# Binder changes against bacterial type III pantothenate kinase

Target, bacterial type III pantothenate kinase: MCQSELCLLVDIGNTAIKWRLNDETNSALIKEFNITELPKADEIFVSCVGDCHILNGLNNVHFVKTERMFKSLECGYQIPSTLGSDRWLAMLASIERYPKQNLLIIDAGTALTFDLVLANGKHQGGLIMPGLSVLRHSFSQFSSGVQQLSLSLTANNTQEGWIFGTSQMLMGAINTQIEQHLDNYSDLIVVLTCGDAKIIALKLHYQVKLHQNLVLEGLSSYAQTYKVLHSTLV

Starting minibinder: SLEVLKIIVRNPDGDEVKEVEGSELSQEVYDEFVEKMGDLDKDDIRNIGIELHPGDVAIVVFENEYGEIIEVVIPVPQ

Computed backbone of the complex, before any changes:
Amino acid sequence: MCQSELCLLVDIGNTAIKWRLNDETNSALIKEFNITELPKADEIFVSCVGDCHILNGLNNVHFVKTERMFKSLECGYQIPSTLGSDRWLAMLASIERYPKQNLLIIDAGTALTFDLVLANGKHQGGLIMPGLSVLRHSFSQFSSGVQQLSLSLTANNTQEGWIFGTSQMLMGAINTQIEQHLDNYSDLIVVLTCGDAKIIALKLHYQVKLHQNLVLEGLSSYAQTYKVLHSTLV
Amino acid sequence: SLEVLKIIVRNPDGDEVKEVEGSELSQEVYDEFVEKMGDLDKDDIRNIGIELHPGDVAIVVFENEYGEIIEVVIPVPQ
């Protein structure tokens, strides 16, 4: 919540840019994005894991960086700055929504990422895997833009074999991660976010909490805290 | 297939203040909710006559093809 000032939240990923002003969320593909599409704002808070240069020339831009400690979150990476701000902000938002819970945060974007946060706020680290689109384009001879998951065990042609096999790779990894963490934490909450969340949720064998724009939510929380801390310097 | 089970609203204190069964939705609204799913927002909830206040959380509860629960969680900003 940006008070009476116009505060723009921007999430620059590898494939898409998302932004929020006055609780209205917009998105565009990076390759189709023009800086003039961004509304004017007094302050701009940015999470960037892609091409940050697309914001060159804007004033009052704050690029969010991962911190060791922030609110109740303790980053579990050996070097916090090497953890993407998107993963960090998603954890921040998840803890705010599900305080004092064991959380597995699954971000199904260009990369498929997993992050485990315990009820005490301690991030345990996570994994990075190729997301569905990256996986489907990973072998040029079979490269496919198909977005659907089809989990048939066998196929009788090459294209379906690729589609079914890459579907099995994605969902097998996700279900295994959830299963293994549930073995350790029976009260685990699974949080799913980002572009492929819907198609994954349809095929999950486990309950899930779906938050489509978790990074923007984390940016909002970060911005509110930042403004409080810096308003006392006036 | 994806089923819409219900819509819940919780206030900032976490108390459930509204519940609408999926069967109460018109077919047109039901189909839109299934189509949007994770893209649902607070305006989609308001458009079906559900009152939302700052700090509320709307939750749309789906069931997937395996019978597992999917909660699409729609926060209403403070």

All structures and outcomes here were computed, and none has been confirmed by experiment.

## Trial 1: E71V

E71V scored far below the starting design, which served as the first template (the best design so far). On binder strand 4, E71 had formed backbone hydrogen bonds with target V208 and L210 and a salt bridge with target K209. With valine, the binder could not be placed reliably. Valine suits strands, so the missing charge seemed the likelier cause.

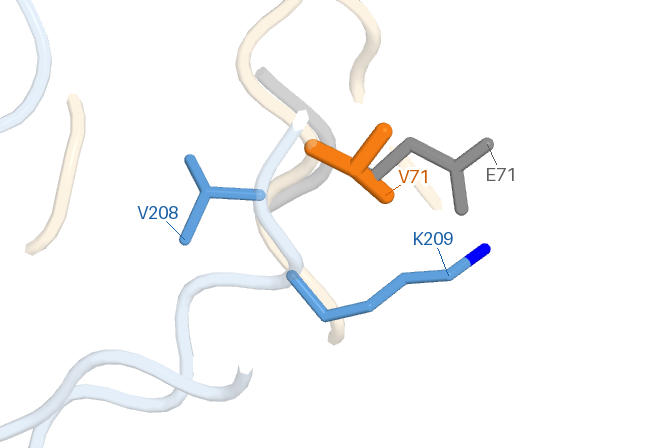
E71V overlaid on the template's pose near V208 and K209, with the old side chain gray, the new one orange and target residues blue. Dashes in these pictures mark polar contacts in a single prediction; a bond that most other predictions lack is treated as absent in the text.

## Trial 2: E71L

The calculation strongly disfavored E71L, and the binding mode became uncertain. Leucine comes closer to glutamate in length but cannot pair with the positive charge of target K209, which suggested that nonpolar bulk was no substitute for the salt bridge.

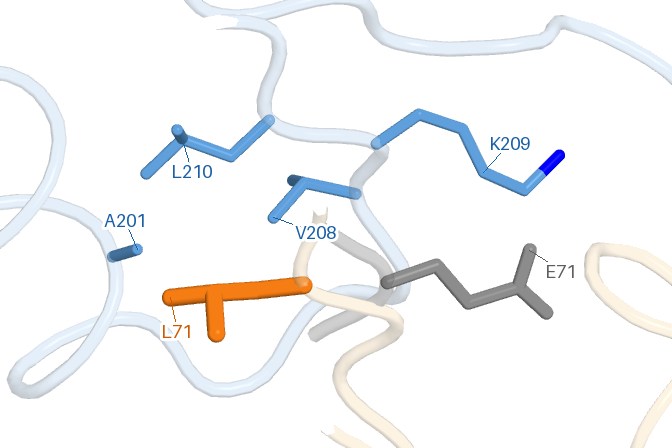
E71L beside target A201, V208, K209 and L210.

## Trial 3: E21D

E21D scored above the template and replaced it. Neither glutamate nor the shorter aspartate at this position on binder strand 2 made a lasting contact with the target, so the interface offered no explanation.

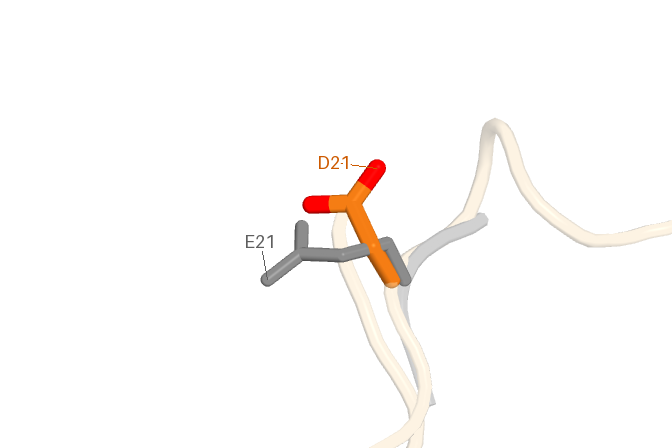
E21D, with no target residue near enough to be shown.

## Trial 4: L40R/P75Y

L40R/P75Y was expected to be a much weaker binder and was dropped. Binder L40, in a loop, had grazed target Q212, while P75 on strand 4 had lightly touched target R97 and E217. The variant had no dependable pose. Either larger side chain might have crowded the interface, but their effects could not be separated.

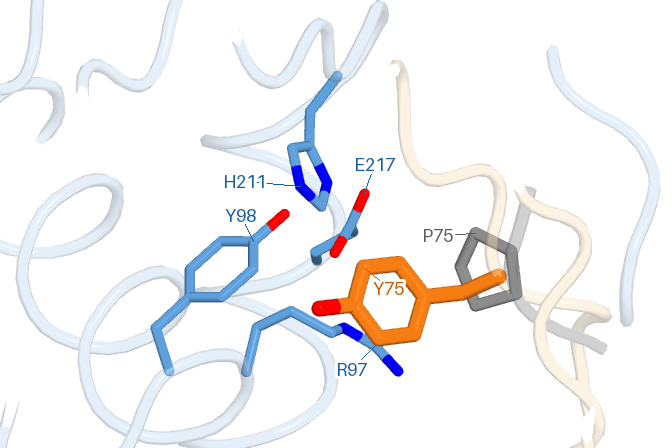
P75Y overlaid on the template's pose near target R97, Y98, H211 and E217.

## Trial 5: E35D

The calculation disfavored E35D. E35, on binder helix 1, had only brushed target K198. D35 made a backbone hydrogen bond to that lysine, and binder E65 gained contact with target K203. These gains did not explain the decline, although aspartate's poorer fit in helices may have contributed.

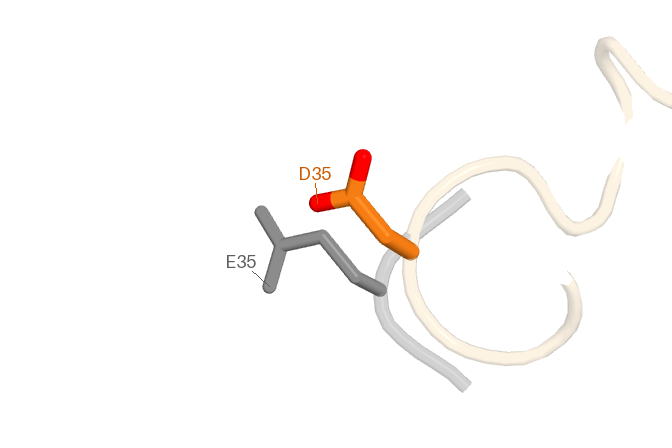
E35D, with no target residue within drawing range.

## Trial 6: D39N/N64M

D39N/N64M scored far below the template. Binder loop residue D39 had hydrogen-bonded to target Q212. N64, on strand 3, had hydrogen-bonded to the backbone of target A201 and L204 while resting against L202. No reliable complex emerged for the variant. Methionine may have been too long for that spot, though D39N also removed a charge.

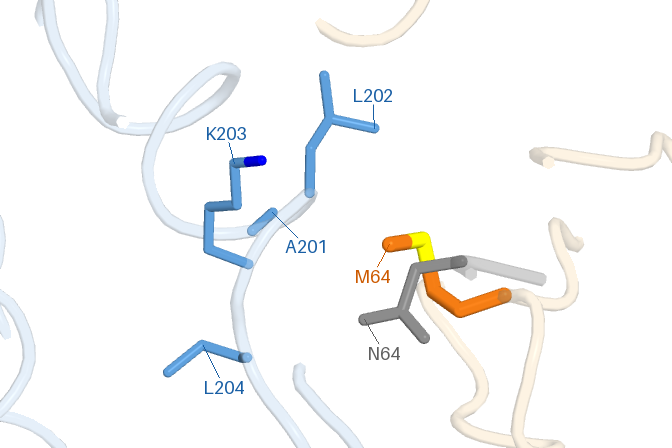
N64M beside target A201, L202, K203 and L204.

## Trial 7: Y66W/I70F/P75S

Y66W/I70F/P75S was expected to be a weaker binder than the template. In a binder loop, W66 kept tyrosine's contacts with target K203 and H205 and added a hydrogen bond to the K203 backbone. S75 gained hydrogen bonds to target R97 and E217.

However, F70 touched only target A201 and L210, where isoleucine had also reached V208, and binder I69 lost its backbone hydrogen bond with V208. Disturbed strand pairing may have outweighed the new bonds, but no single change could be blamed.

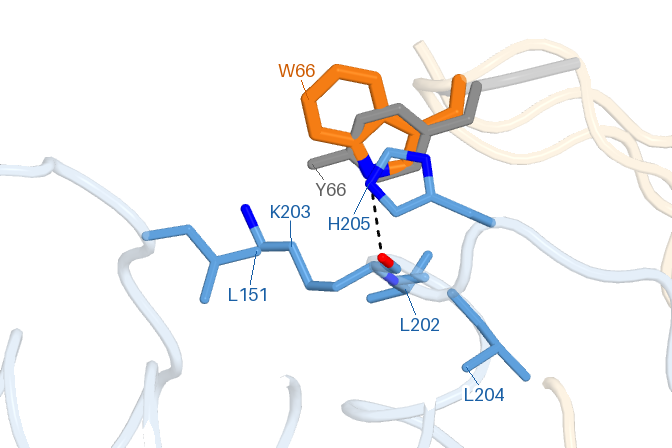
Y66W among target L151, L202, K203, L204 and H205.

## Trial 8: L2H/E71D

L2H/E71D scored level with the template and was not kept. Binder H2 lay against target L202, as leucine had. D71 preserved the backbone bonds to target V208 and L210 and the salt bridge with K209. Set beside the valine and leucine results, this suggested that negative charge mattered more than length at position 71.

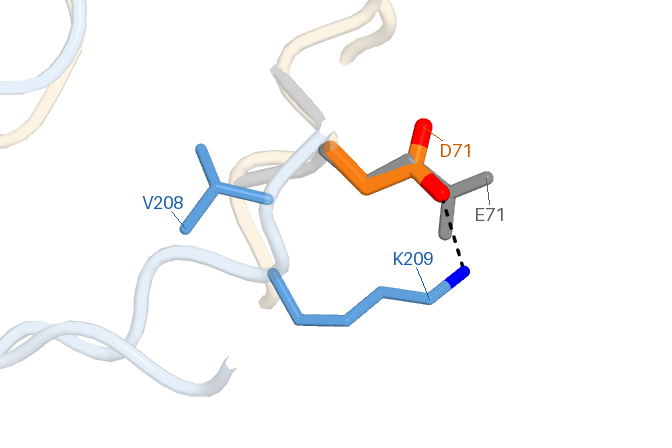
E71D next to target V208 and K209.

## Trial 9: N64Q/P75F

The calculation heavily disfavored N64Q/P75F, leaving the binder's position unresolved. Glutamine kept the amide with which N64 had bonded to the backbone of target A201 and L204, but on a longer arm. Phenylalanine put a large ring where P75 had skimmed target R97 and E217. Crowding was plausible at either site, though neither change was tested alone.

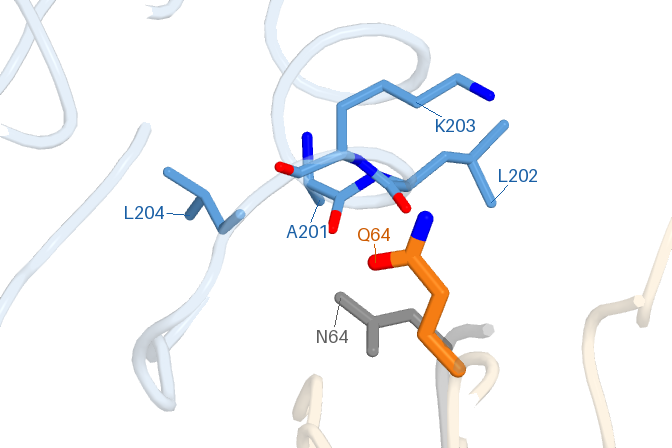
N64Q overlaid on the template's pose near target A201, L202, K203 and L204.

## Trial 10: M37S

M37S scored below the template. Serine in this binder loop still touched target K198, as methionine had, and binder V34 and E35 gained a backbone hydrogen bond and a salt bridge, respectively, with that lysine. Farther away, binder V73 lost its backbone bond with target L210, and P77 lost contact with target D23. The larger, nonpolar methionine may have helped seat the whole binder.

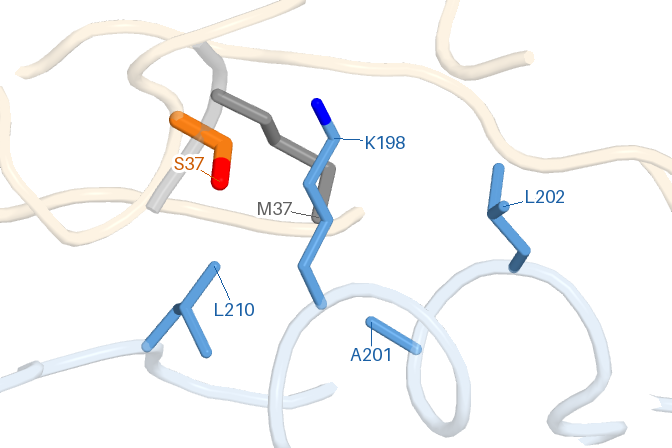
M37S near target K198, A201, L202 and L210.

## Trial 11: N64T/E68K

N64T/E68K was expected to be a much stronger binder and became the template. T64 gave up asparagine's hydrogen bonds to the target backbone and only grazed A201. On strand 4, K68 stayed against target H205 and Y206 but lacked glutamate's hydrogen bond to the Q207 backbone. Binder E65 lost its salt bridge with target K203, while binder M37 gained contact with target L210.

With so many polar contacts lost, the improvement had no clear explanation. The compact, strand-friendly threonine may have allowed closer nonpolar packing, but the credit belonged to the pair.

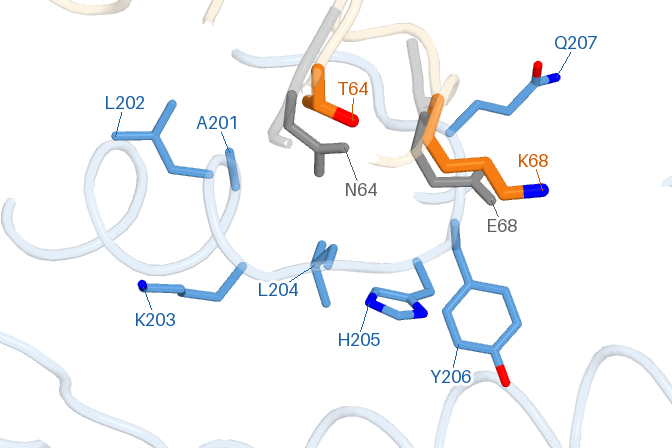
N64T and E68K along the target stretch from A201 to Q207.

## Trial 12: E71W

E71W fell far below the new template. Tryptophan retained the backbone bonds to target V208 and L210 and still lay against K209, but could not form the salt bridge. The binder also lost the contacts of M37 with target L210 and of Y66 with target K203, along with D39's salt bridge to target K198. Strand pairing was apparently not enough without an acid at position 71.

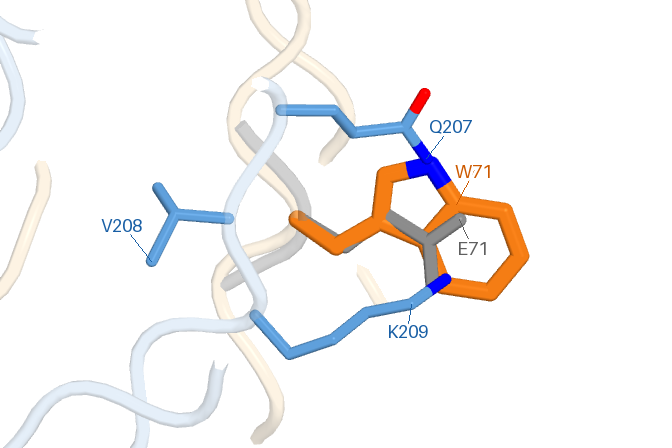
E71W beside target Q207, V208 and K209.

## Trial 13: K36N/D39Y/I70V

The calculation had no real preference between K36N/D39Y/I70V and the template, which was retained. On binder helix 1, N36 only brushed target K198, where K36 had made a backbone hydrogen bond. Y39 exchanged the salt bridge with K198 for faint contacts with target G195 and Q212. V70 still met target A201, V208 and L210, though binder M37 lost touch with L210. The polar links to K198 appeared dispensable in this combination.

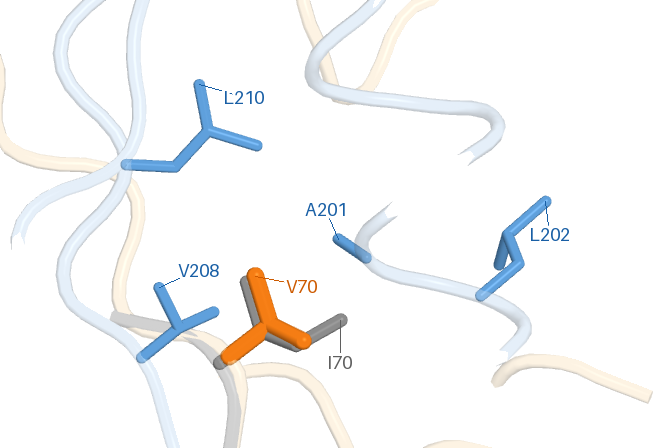
I70V among target A201, L202, V208 and L210.

## Trial 14: K42M/I69L/E71R

K42M/I69L/E71R was strongly disfavored and could not be docked with confidence. K42, on binder helix 2, had touched target D23 and hydrogen-bonded to its backbone, while I69 had paired with the backbone of target V208. Arginine at 71 put a positive charge opposite target K209. Given the earlier results at 71, this was the likeliest cause, though the other changes may have added to it.

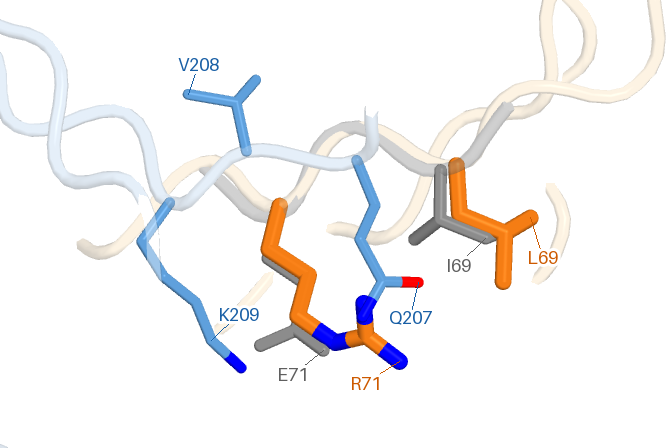
I69L and E71R overlaid on the template's pose near target Q207, V208 and K209.

## Trial 15: I70V

I70V alone scored about the same as the template and was not adopted. Valine, a methyl group smaller than isoleucine, covered the same nonpolar patch of target A201, V208 and L210. Binder K36 lost its backbone bond to target K198 and M37 its contact with target L210, at no evident cost. Either branched side chain seemed adequate.

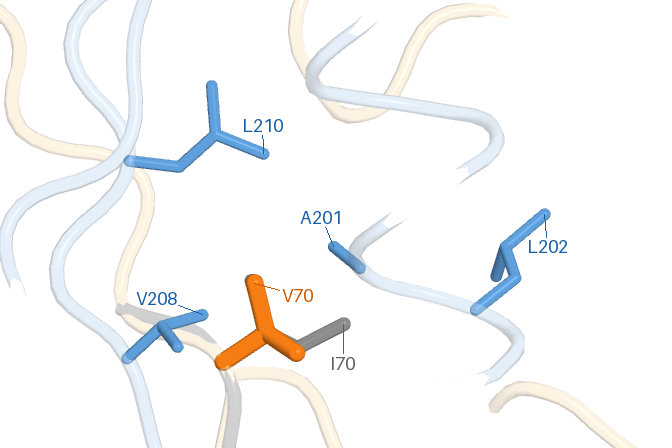
I70V facing target A201, L202, V208 and L210.

## Trial 16: M37F/Y66F/I69A

The calculation favored M37F/Y66F/I69A, and all three changes entered the template. F37 lay against target K198, L202 and L210, as methionine had by this stage. F66 kept the contacts with target K203 and H205 without tyrosine's hydroxyl. A69 preserved the backbone bond with target V208 and added contact with Q207.

Binder D39 gained packing against target K198, while E35 and K36 lost their backbone bonds to it. The ring at 37 may have filled the nonpolar surface better, but its contribution was not isolated.

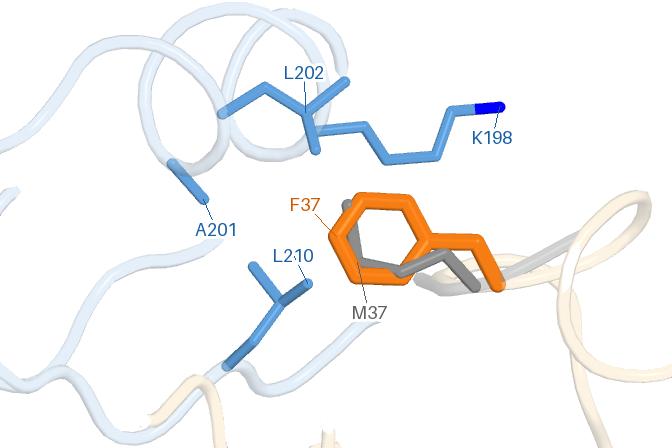
M37F against target K198, A201, L202 and L210.

## Trial 17: V73T

V73T was expected to be a far weaker binder and was discarded. On binder strand 4, threonine kept valine's backbone bond with target L210 and its contact with H211. Binder I70 gained contact with target L202, and P75 lost contact with target R97. These small shifts hardly explained so large a drop. Threonine has nearly valine's shape, so the cost may have come from placing a hydroxyl in a sheltered spot.

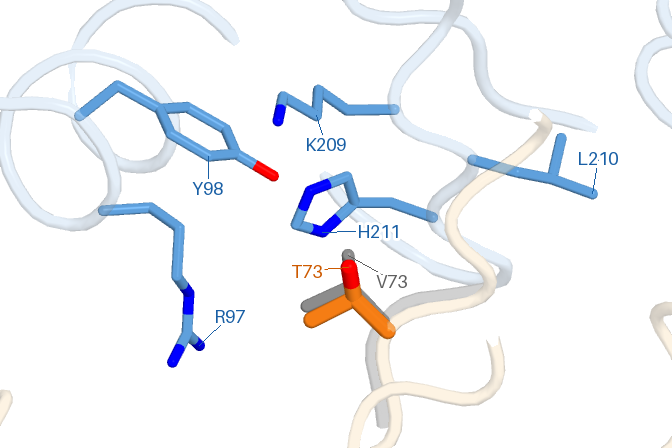
V73T near target R97, Y98, K209, L210 and H211.

## The final design

The best design came from trial 16 and carried E21D/M37F/N64T/Y66F/E68K/I69A. It scored far above the starting design, with a confidently predicted interface.

Final sequence: SLEVLKIIVRNPDGDEVKEVDGSELSQEVYDEFVEKFGDLDKDDIRNIGIELHPGDVAIVVFETEFGKAIEVVIPVPQ

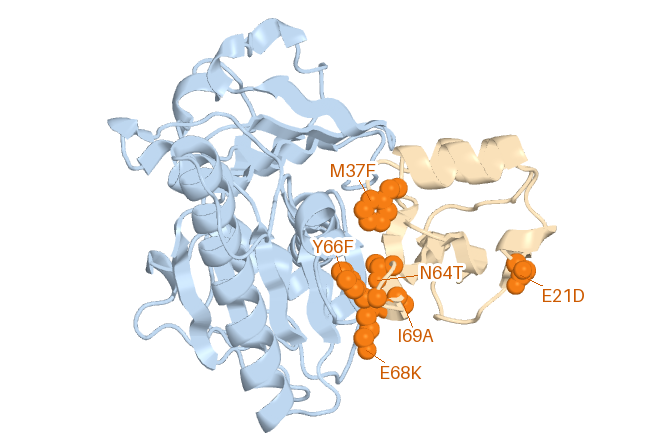
The final complex, with the target pale blue, the binder pale orange and side chains that differ from the start as orange spheres.

## What the predictions favored

The predictions favored a binder strand that paired with the target's V208–H211 strand through the backbones of positions 69, 71 and 73. Position 71 needed an acid facing target K209: glutamate or aspartate served, and every variant without one was strongly disfavored. Position 70 suited isoleucine or valine against target A201, V208 and L210. Position 73 preferred nonpolar valine to threonine, while alanine sufficed at 69.

Around that strand, the calculation favored a large nonpolar residue at binder 37, against target K198, L202 and L210, and accepted an aromatic ring at 66, against target K203 and H205. The largest gain came from compact threonine at 64 together with lysine at 68, beside target H205 and Y206.

The clearest changes to avoid were removing the charge at 71, adding a hydroxyl at 73, shrinking 37 to serine and putting aspartate at 35. Longer side chains at 64 and aromatic rings at 70 or 75 also appeared only in disfavored designs, though always alongside other changes. Extra hydrogen bonds were a poor guide to predicted binding, which seemed to depend more on intact strand pairing, the salt bridge to target K209 and well-fitted nonpolar contacts.